# Substitutions in a minibinder against a barstar family protein

The target is a barstar family protein from an unclassified Microcella, possibly one domain of it.

Target sequence: MHLLPPDEVRLVRGAQCKTRAGLFNEFSAALQFPWYFGHNWDAFDECLHDVGEWMIEAKSLTVVISESSMLLTDEESESEFHVFTRIMRRVVRFDAAESEWLGQNFAHFVPLSLVLIESADKIEGVSNRWTSSGP

Starting binder sequence: SPDYILVLVLPPIEVDEDEDEDEEEEEVEVDIERVKEKVSKALGVDDESLEIVQVRVRKDGKRIDILVVFYRREQ

Predicted structure:
Amino acid sequence: MHLLPPDEVRLVRGAQCKTRAGLFNEFSAALQFPWYFGHNWDAFDECLHDVGEWMIEAKSLTVVISESSMLLTDEESESEFHVFTRIMRRVVRFDAAESEWLGQNFAHFVPLSLVLIESADKIEGVSNRWTSSGP
Amino acid sequence: SPDYILVLVLPPIEVDEDEDEDEEEEEVEVDIERVKEKVSKALGVDDESLEIVQVRVRKDGKRIDILVVFYRREQ
């Protein structure tokens, strides 16, 4: 029992996301993507955008990625990581009161925040990788 | 290891581009205390265990990305 709906926190294990397939499996399990999730970037984008359709009582959602330096490091090129970060930057909203998303989804909006965790010796690399995104 | 480094990728903020382009110098204000509160709550740690190390602001065309780096002490 809670006086207010809780903020949802979901852990994504970066070590399980070294490949695209692993990332889709890990996110699908952690965020409970619906059965029709197609395991491709467009479907991933859509499901992240629409999490409020099944997290109907969530006030907000924080995705915590552990070992975040490992994301997509087994892919052949950095292009997959750039697609991933582009999607995340589009769907992440810190402030629910600033809801541009209501213009697109009318049923239930859940602001999504992203927390990236790493050790001290790797955190600068993670920071640079996220801020230096290529084209 | 005694300390954790936490990196938070804040939501990008779209700047208004409809206007004159001289307003590119629009300063983005980050509510650091609110970010710290959200992170501490999500991780189940005390606010005092998080120290702000860095705030990175990156403008990518019409989008502003904010990355706040926290240093976590665990004791």

All structures here were computed, and every statement about binding is a prediction drawn from them, not a measurement.

Variant 1. E14D/A42I changed a loop and helix 2 of the starting binder, the first baseline. E14 had no lasting contact with the target, while A42 rested against target T62. The variant was a poorer predicted binder and could not be placed reliably on the target. Isoleucine may have been too bulky for the space beside T62, although E14D could also have contributed.

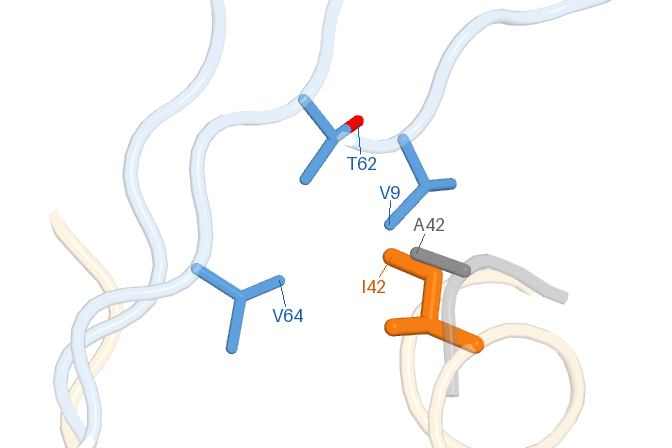
A42I near target V9, T62 and V64, with the old side chain gray, the new one orange and target residues blue. In every panel, a dashed line is a polar contact in that particular model; the discussion ignores those that don't recur across predictions.

Variant 2. L6F/K41A replaced a strand 1 leucine that touched target I117 and a helix 2 lysine that formed a salt bridge with target D7. The result was a predicted loss, with no trustworthy model of the complex. Alanine cannot keep the salt bridge, and a rigid aromatic ring may have fitted poorly beside I117. Either could account for the result.

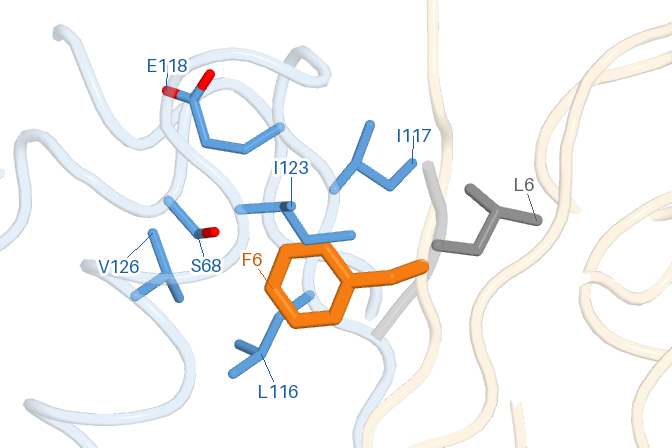
L6F near target L116, I117, E118 and I123.

Variant 3. L6Q changed only the leucine that lay against target I117. It underperformed in silico, and its binding position was uncertain. Glutamine is close to leucine in size but ends in a polar amide, so the result suggested that this position needed a nonpolar side chain.

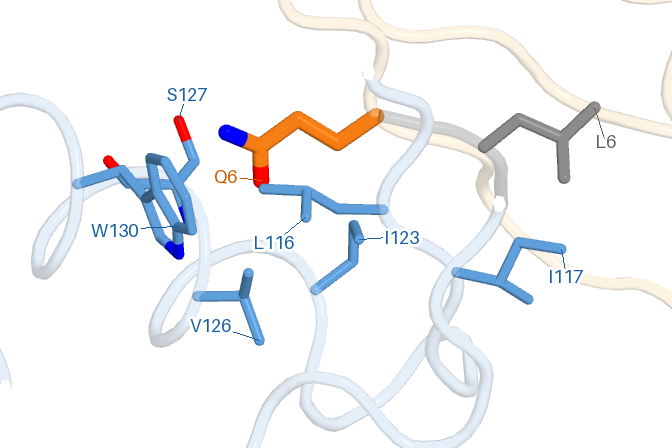
L6Q near target L116, I117, I123 and W130.

Variant 4. V7I/P12M altered strand 1 and the following loop. V7 made a backbone hydrogen bond with target L116 and touched L116 and I123, whereas P12 only grazed target R89, V92 and R93. This was a poorer predicted binder. I7 kept the valine's contacts and also reached target V126 and S127, but M12 found no steady partner. Binder L43 left target V64, and binder R58 lost its hydrogen bond to the backbone of target T131. Removing proline may have loosened the loop, offsetting any benefit from the added contacts.

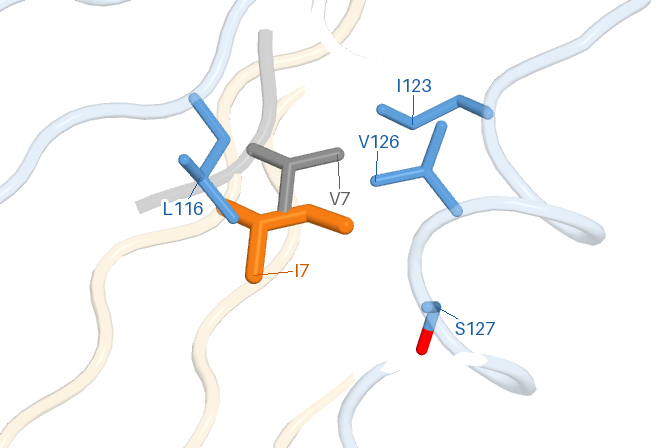
V7I near target L116, I123, V126 and S127.

Variant 5. R56K/V57R changed neighbors in strand 2. R56 formed a salt bridge with target E124 and hydrogen bonds to S127 and N128, while V57 had no regular target contact. The pair gave a predicted gain and became the baseline. K56 gave up the salt bridge, kept the hydrogen bonds and lay against S127. R57 stayed clear of the target, and binder R58 picked up target S132. These contacts did not clearly explain the gain. In this baseline's model, strand 1 also sat in a different register, shifted by one residue, so that binder Y4, L6 and L8 paired with the target strand in place of I5, V7 and V9.

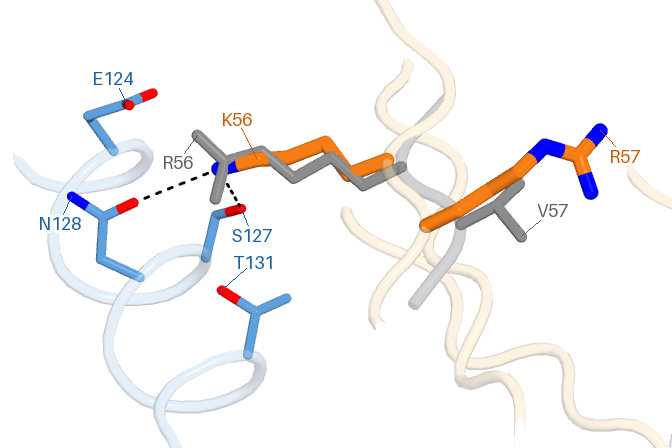
R56K/V57R near target E124, S127, N128 and T131.

Variant 6. L8N/I13T replaced L8, which now touched target L114 and shared a backbone hydrogen bond with it, and I13, a loop residue with no stable target contact. A large predicted loss followed, and no dependable complex emerged. Asparagine is polar and a weak strand former, so it probably suited this hydrophobic pairing badly, though its effect was not separated from that of I13T.

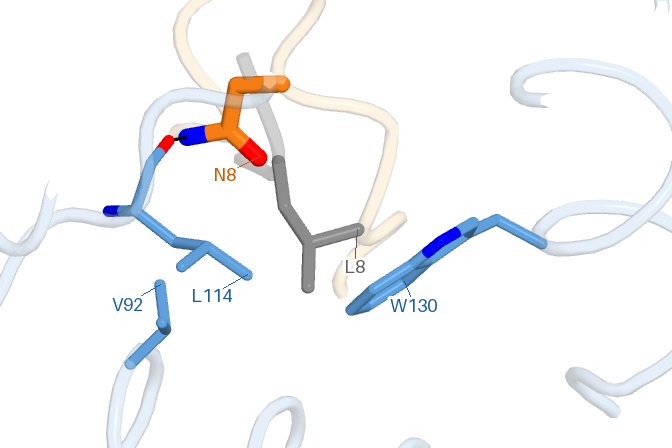
L8N near target V92, L114 and W130.

Variant 7. Y4E/K56Q touched two strands. Y4 had a backbone hydrogen bond with target E118 and lay against A120 and I123, while K56 hydrogen-bonded to target S127 and N128. The variant was a much poorer predicted binder. E4 kept the tyrosine's partners, but Q56 held only the hydrogen bond to S127. Despite new contacts from binder L10 to target V92 and binder K38 to target S113, binder V35 and K38 both came away from target F94. A carboxylate beside nonpolar I123 and near acidic E118 was plausibly costly, as was the weaker hold at position 56.

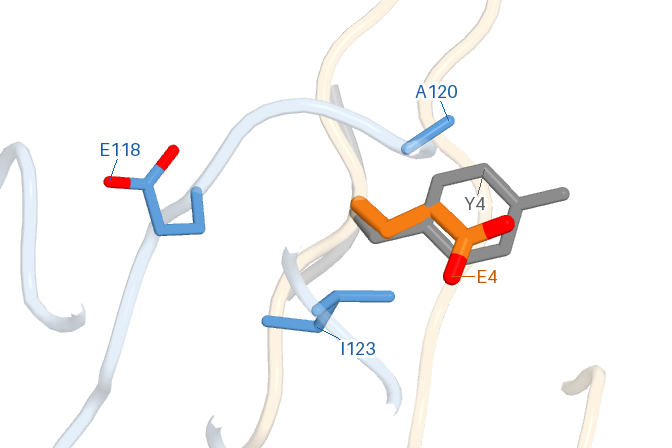
Y4E near target E118, A120 and I123.

Variant 8. V35W replaced the helix 2 valine that touched target F94. Alone, it underperformed by a wide margin in silico, leaving no credible placement on the target. The large indole ring probably could not fit where valine had, and it may have crowded F94 or disturbed the binder's own fold.

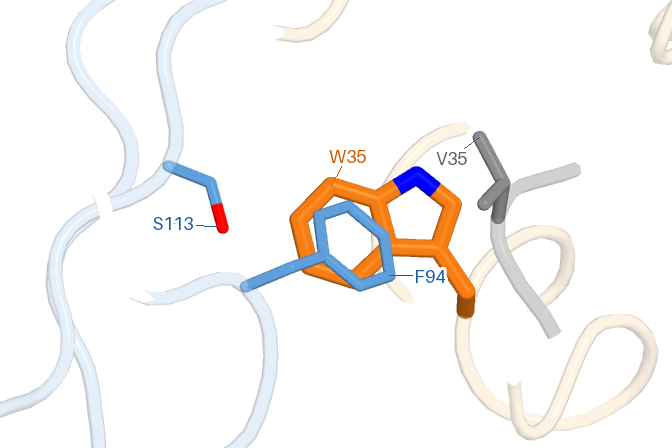
V35W near target F94 and S113, with the variant laid onto the earlier design's pose.

Variant 9. L6I returned to position 6, where leucine now made a backbone hydrogen bond with target L116 and touched L116, I123 and S127. The variant was a better predicted binder and took over as the baseline. I6 only brushed target V115 and L116, while binder L43 gained target I117 and binder R58 lost target S132. Strand 1 was back in its original register, with binder V7 and V9 pairing with the target. Isoleucine is nonpolar, unlike glutamine, and more compact than phenylalanine, and its β-branched shape suits strands. It may have helped by settling the strand, since its own contacts were so light.

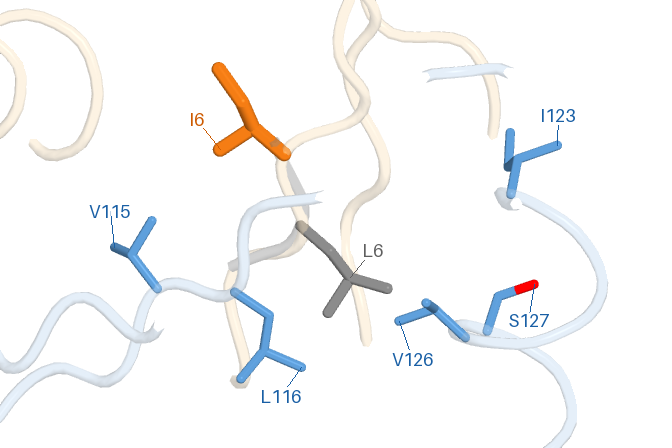
L6I near target V115, L116, I123 and S127.

Variant 10. V9T/A42V changed V9, which made a backbone hydrogen bond with target L114 and nestled against L114, L116 and W130, and A42, which touched target T62. The outcome was a predicted loss. T9 left that hydrophobic patch for target F94, and binder L8 moved against target W130, suggesting that the strand had slipped again. V42 touched target V9 as well as T62, but binder L43 lost target I117. Threonine resembles valine in shape, but its hydroxyl was probably unwelcome in the patch. The larger residue at 42 may also have displaced the helix.

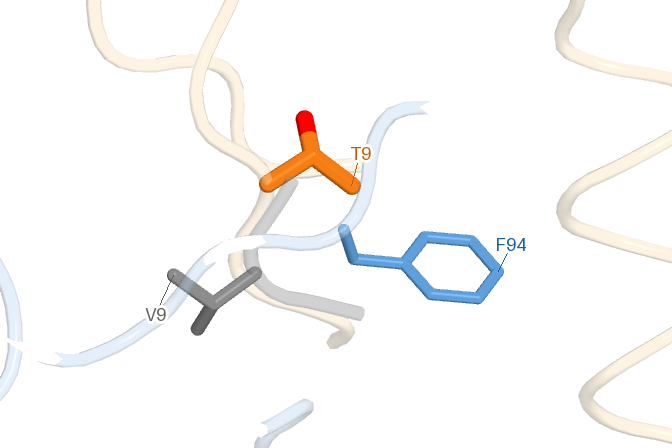
V9T near target F94, with the old binder laid onto the new pose.

Variant 11. L8F/D60E replaced L8, which in this baseline touched target F94, and D60, a strand 2 residue without a consistent target contact. The variant outperformed in silico, and both substitutions were carried forward. F8 kept F94 and extended to target S113 and V115, whereas E60 only skimmed target S133 and G134. Broader coverage by the aromatic ring was the likelier source of the gain, although neither substitution was tried alone.

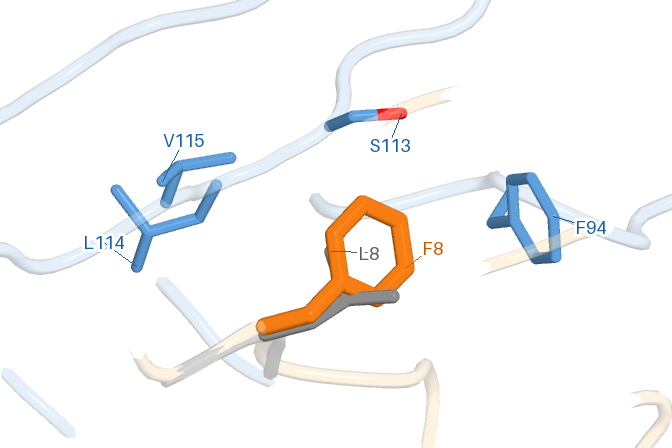
L8F near target F94, S113, L114 and V115.

Variant 12. K38N/A42D changed two helix 2 residues, K38 lying against target F94 and A42 against target T62. It was a far poorer predicted binder. N38 left F94 and made only glancing contact with target L3 through P6. D42 hydrogen-bonded to T62 and touched target P6 and V9, while binder P12 lost target R89. Asparagine may have been too short to cover F94, and a single hydrogen bond may not have repaid the cost of placing a charge among nonpolar residues.

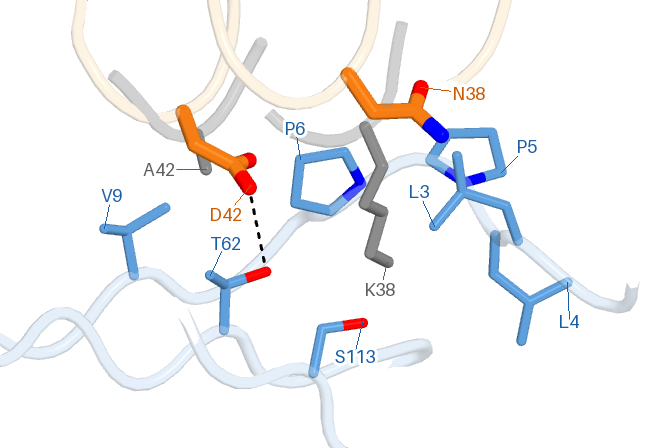
K38N/A42D near target L3, P6, V9, T62 and S113.

Variant 13. F8Y/K56R altered F8, which touched target F94, S113 and V115, and K56, which touched target S127 and T131 and hydrogen-bonded to N128. Predicted binding was about the same, so the baseline stayed. Y8 kept the ring's contacts and added a hydrogen bond to S113. R56 restored the salt bridge with target E124 and kept S127 and N128, but not T131. Such polar interactions compete with water, which may be why they brought no net benefit.

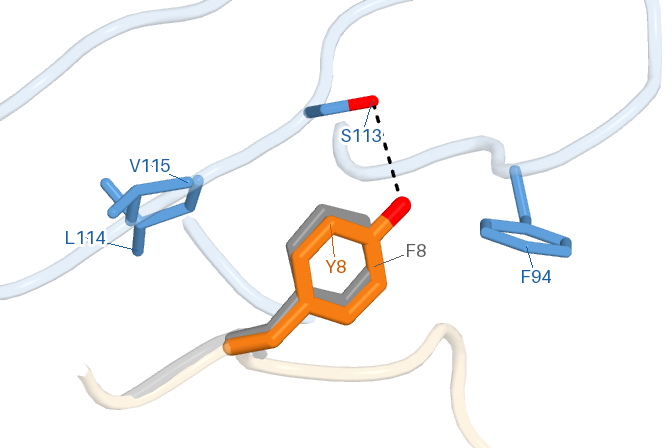
F8Y near target F94, S113, L114 and V115.

Variant 14. P2L/V7I combined a change at P2, which had no persistent target contact, with one at V7, which touched target L116 and paired with its backbone. The variant performed much like the baseline in silico and was not kept. L2 remained free of the target, while I7 held L116 and again reached target V126 and S127. Isoleucine thus seemed to be tolerated here, hinting that P12M had been the liability in variant 4.

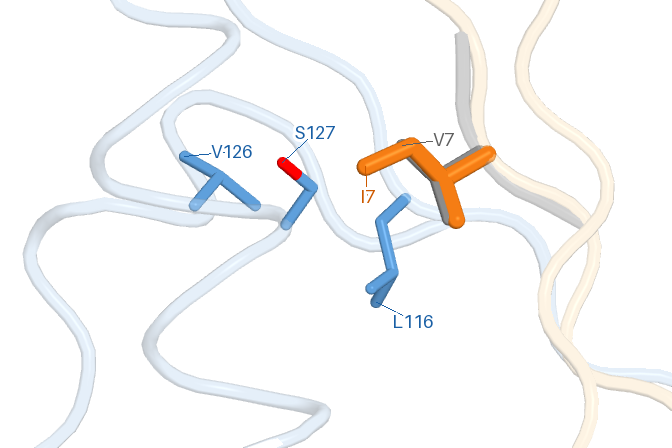
V7I near target L116, V126 and S127.

Variant 15. V9I/L10V changed V9, which paired with the backbone of target L114 and lay against L114, L116 and W130, and L10, which touched target F94. A predicted gain made this the new baseline. I9 kept all of the valine's contacts and added target R89, and V10 still touched F94. Binder Q54 now met target I123 and hydrogen-bonded to S127, and binder I66 made a backbone hydrogen bond to target R89. Unlike threonine, isoleucine added nonpolar bulk and may have filled the patch more fully, though L10V could have shared the credit.

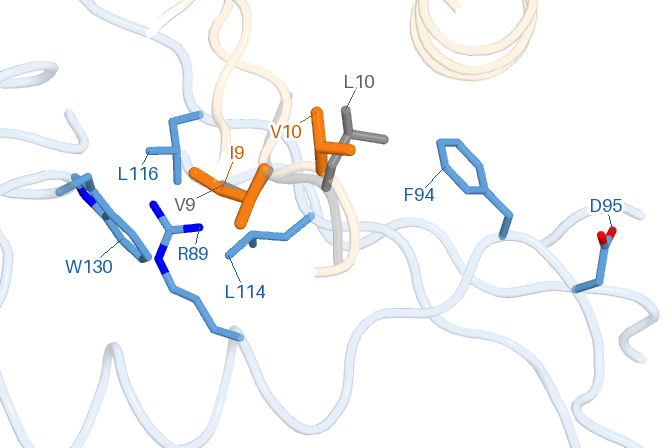
V9I/L10V near target R89, F94, L114, L116 and W130.

Variant 16. R34K/K38L replaced two basic residues in helix 2. R34 lay against target F94 and formed a salt bridge with D95, and K38 hydrogen-bonded to the backbone of target F94. The variant underperformed in silico. K34 and L38 both touched target L3 instead, with L38 also meeting S113. Binder F8 and V10 lost target F94, binder I9 lost target R89, and binder R63 came close to the like-charged target R93. The original polar contacts had probably held the F94 loop against the binder's hydrophobic residues.

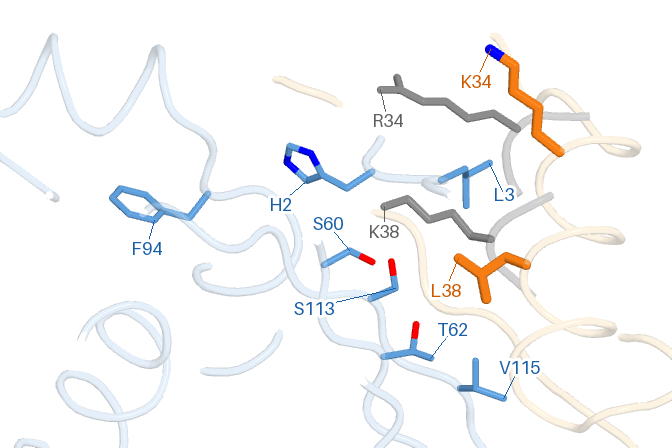
R34K/K38L near target L3, F94, S113 and V115.

The best design was variant 15, carrying L6I/L8F/V9I/L10V/R56K/V57R/D60E. It was a far better predicted binder than the start, and its interface was modelled with confidence.

Final binder sequence: SPDYIIVFIVPPIEVDEDEDEDEEEEEVEVDIERVKEKVSKALGVDDESLEIVQVKRRKEGKRIDILVVFYRREQ

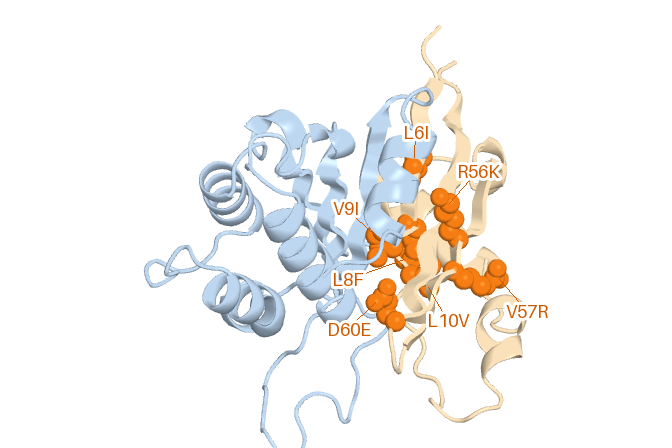
The final complex, with the target pale blue, the binder pale orange and side chains that differ from the start as orange spheres.

Against this target, the predictions favor a binder strand that pairs its backbone with the target's, with binder positions 3, 5, 7 and 9 meeting target A120, E118, L116 and L114. Side chains from 5 to 9 are best kept hydrophobic, with isoleucine at 6, an aromatic ring at 8, and isoleucine at 9 against target L114, L116 and W130. They also favor surrounding target F94 with binder F8, V10, P11 and a compact V35, supported by the long, basic R34 and K38. Binder position 42 appears to need a small residue beside target T62, although it was never changed alone. Along the target helix, the models favor lysine or arginine at binder position 56 to reach target S127 and N128, with binder Q54 and L67 alongside, while binder D65 forms a salt bridge with target R89.

The changes to avoid are those that accompanied predicted losses: polar residues at binder positions 6, 8 and 9, an acid at 4, removal of P12, a bulky ring at 35, anything larger than alanine at 42, and loss of the contacts around target F94. Added contacts did not by themselves ensure a predicted gain, so each is worth weighing against what moves elsewhere in the interface.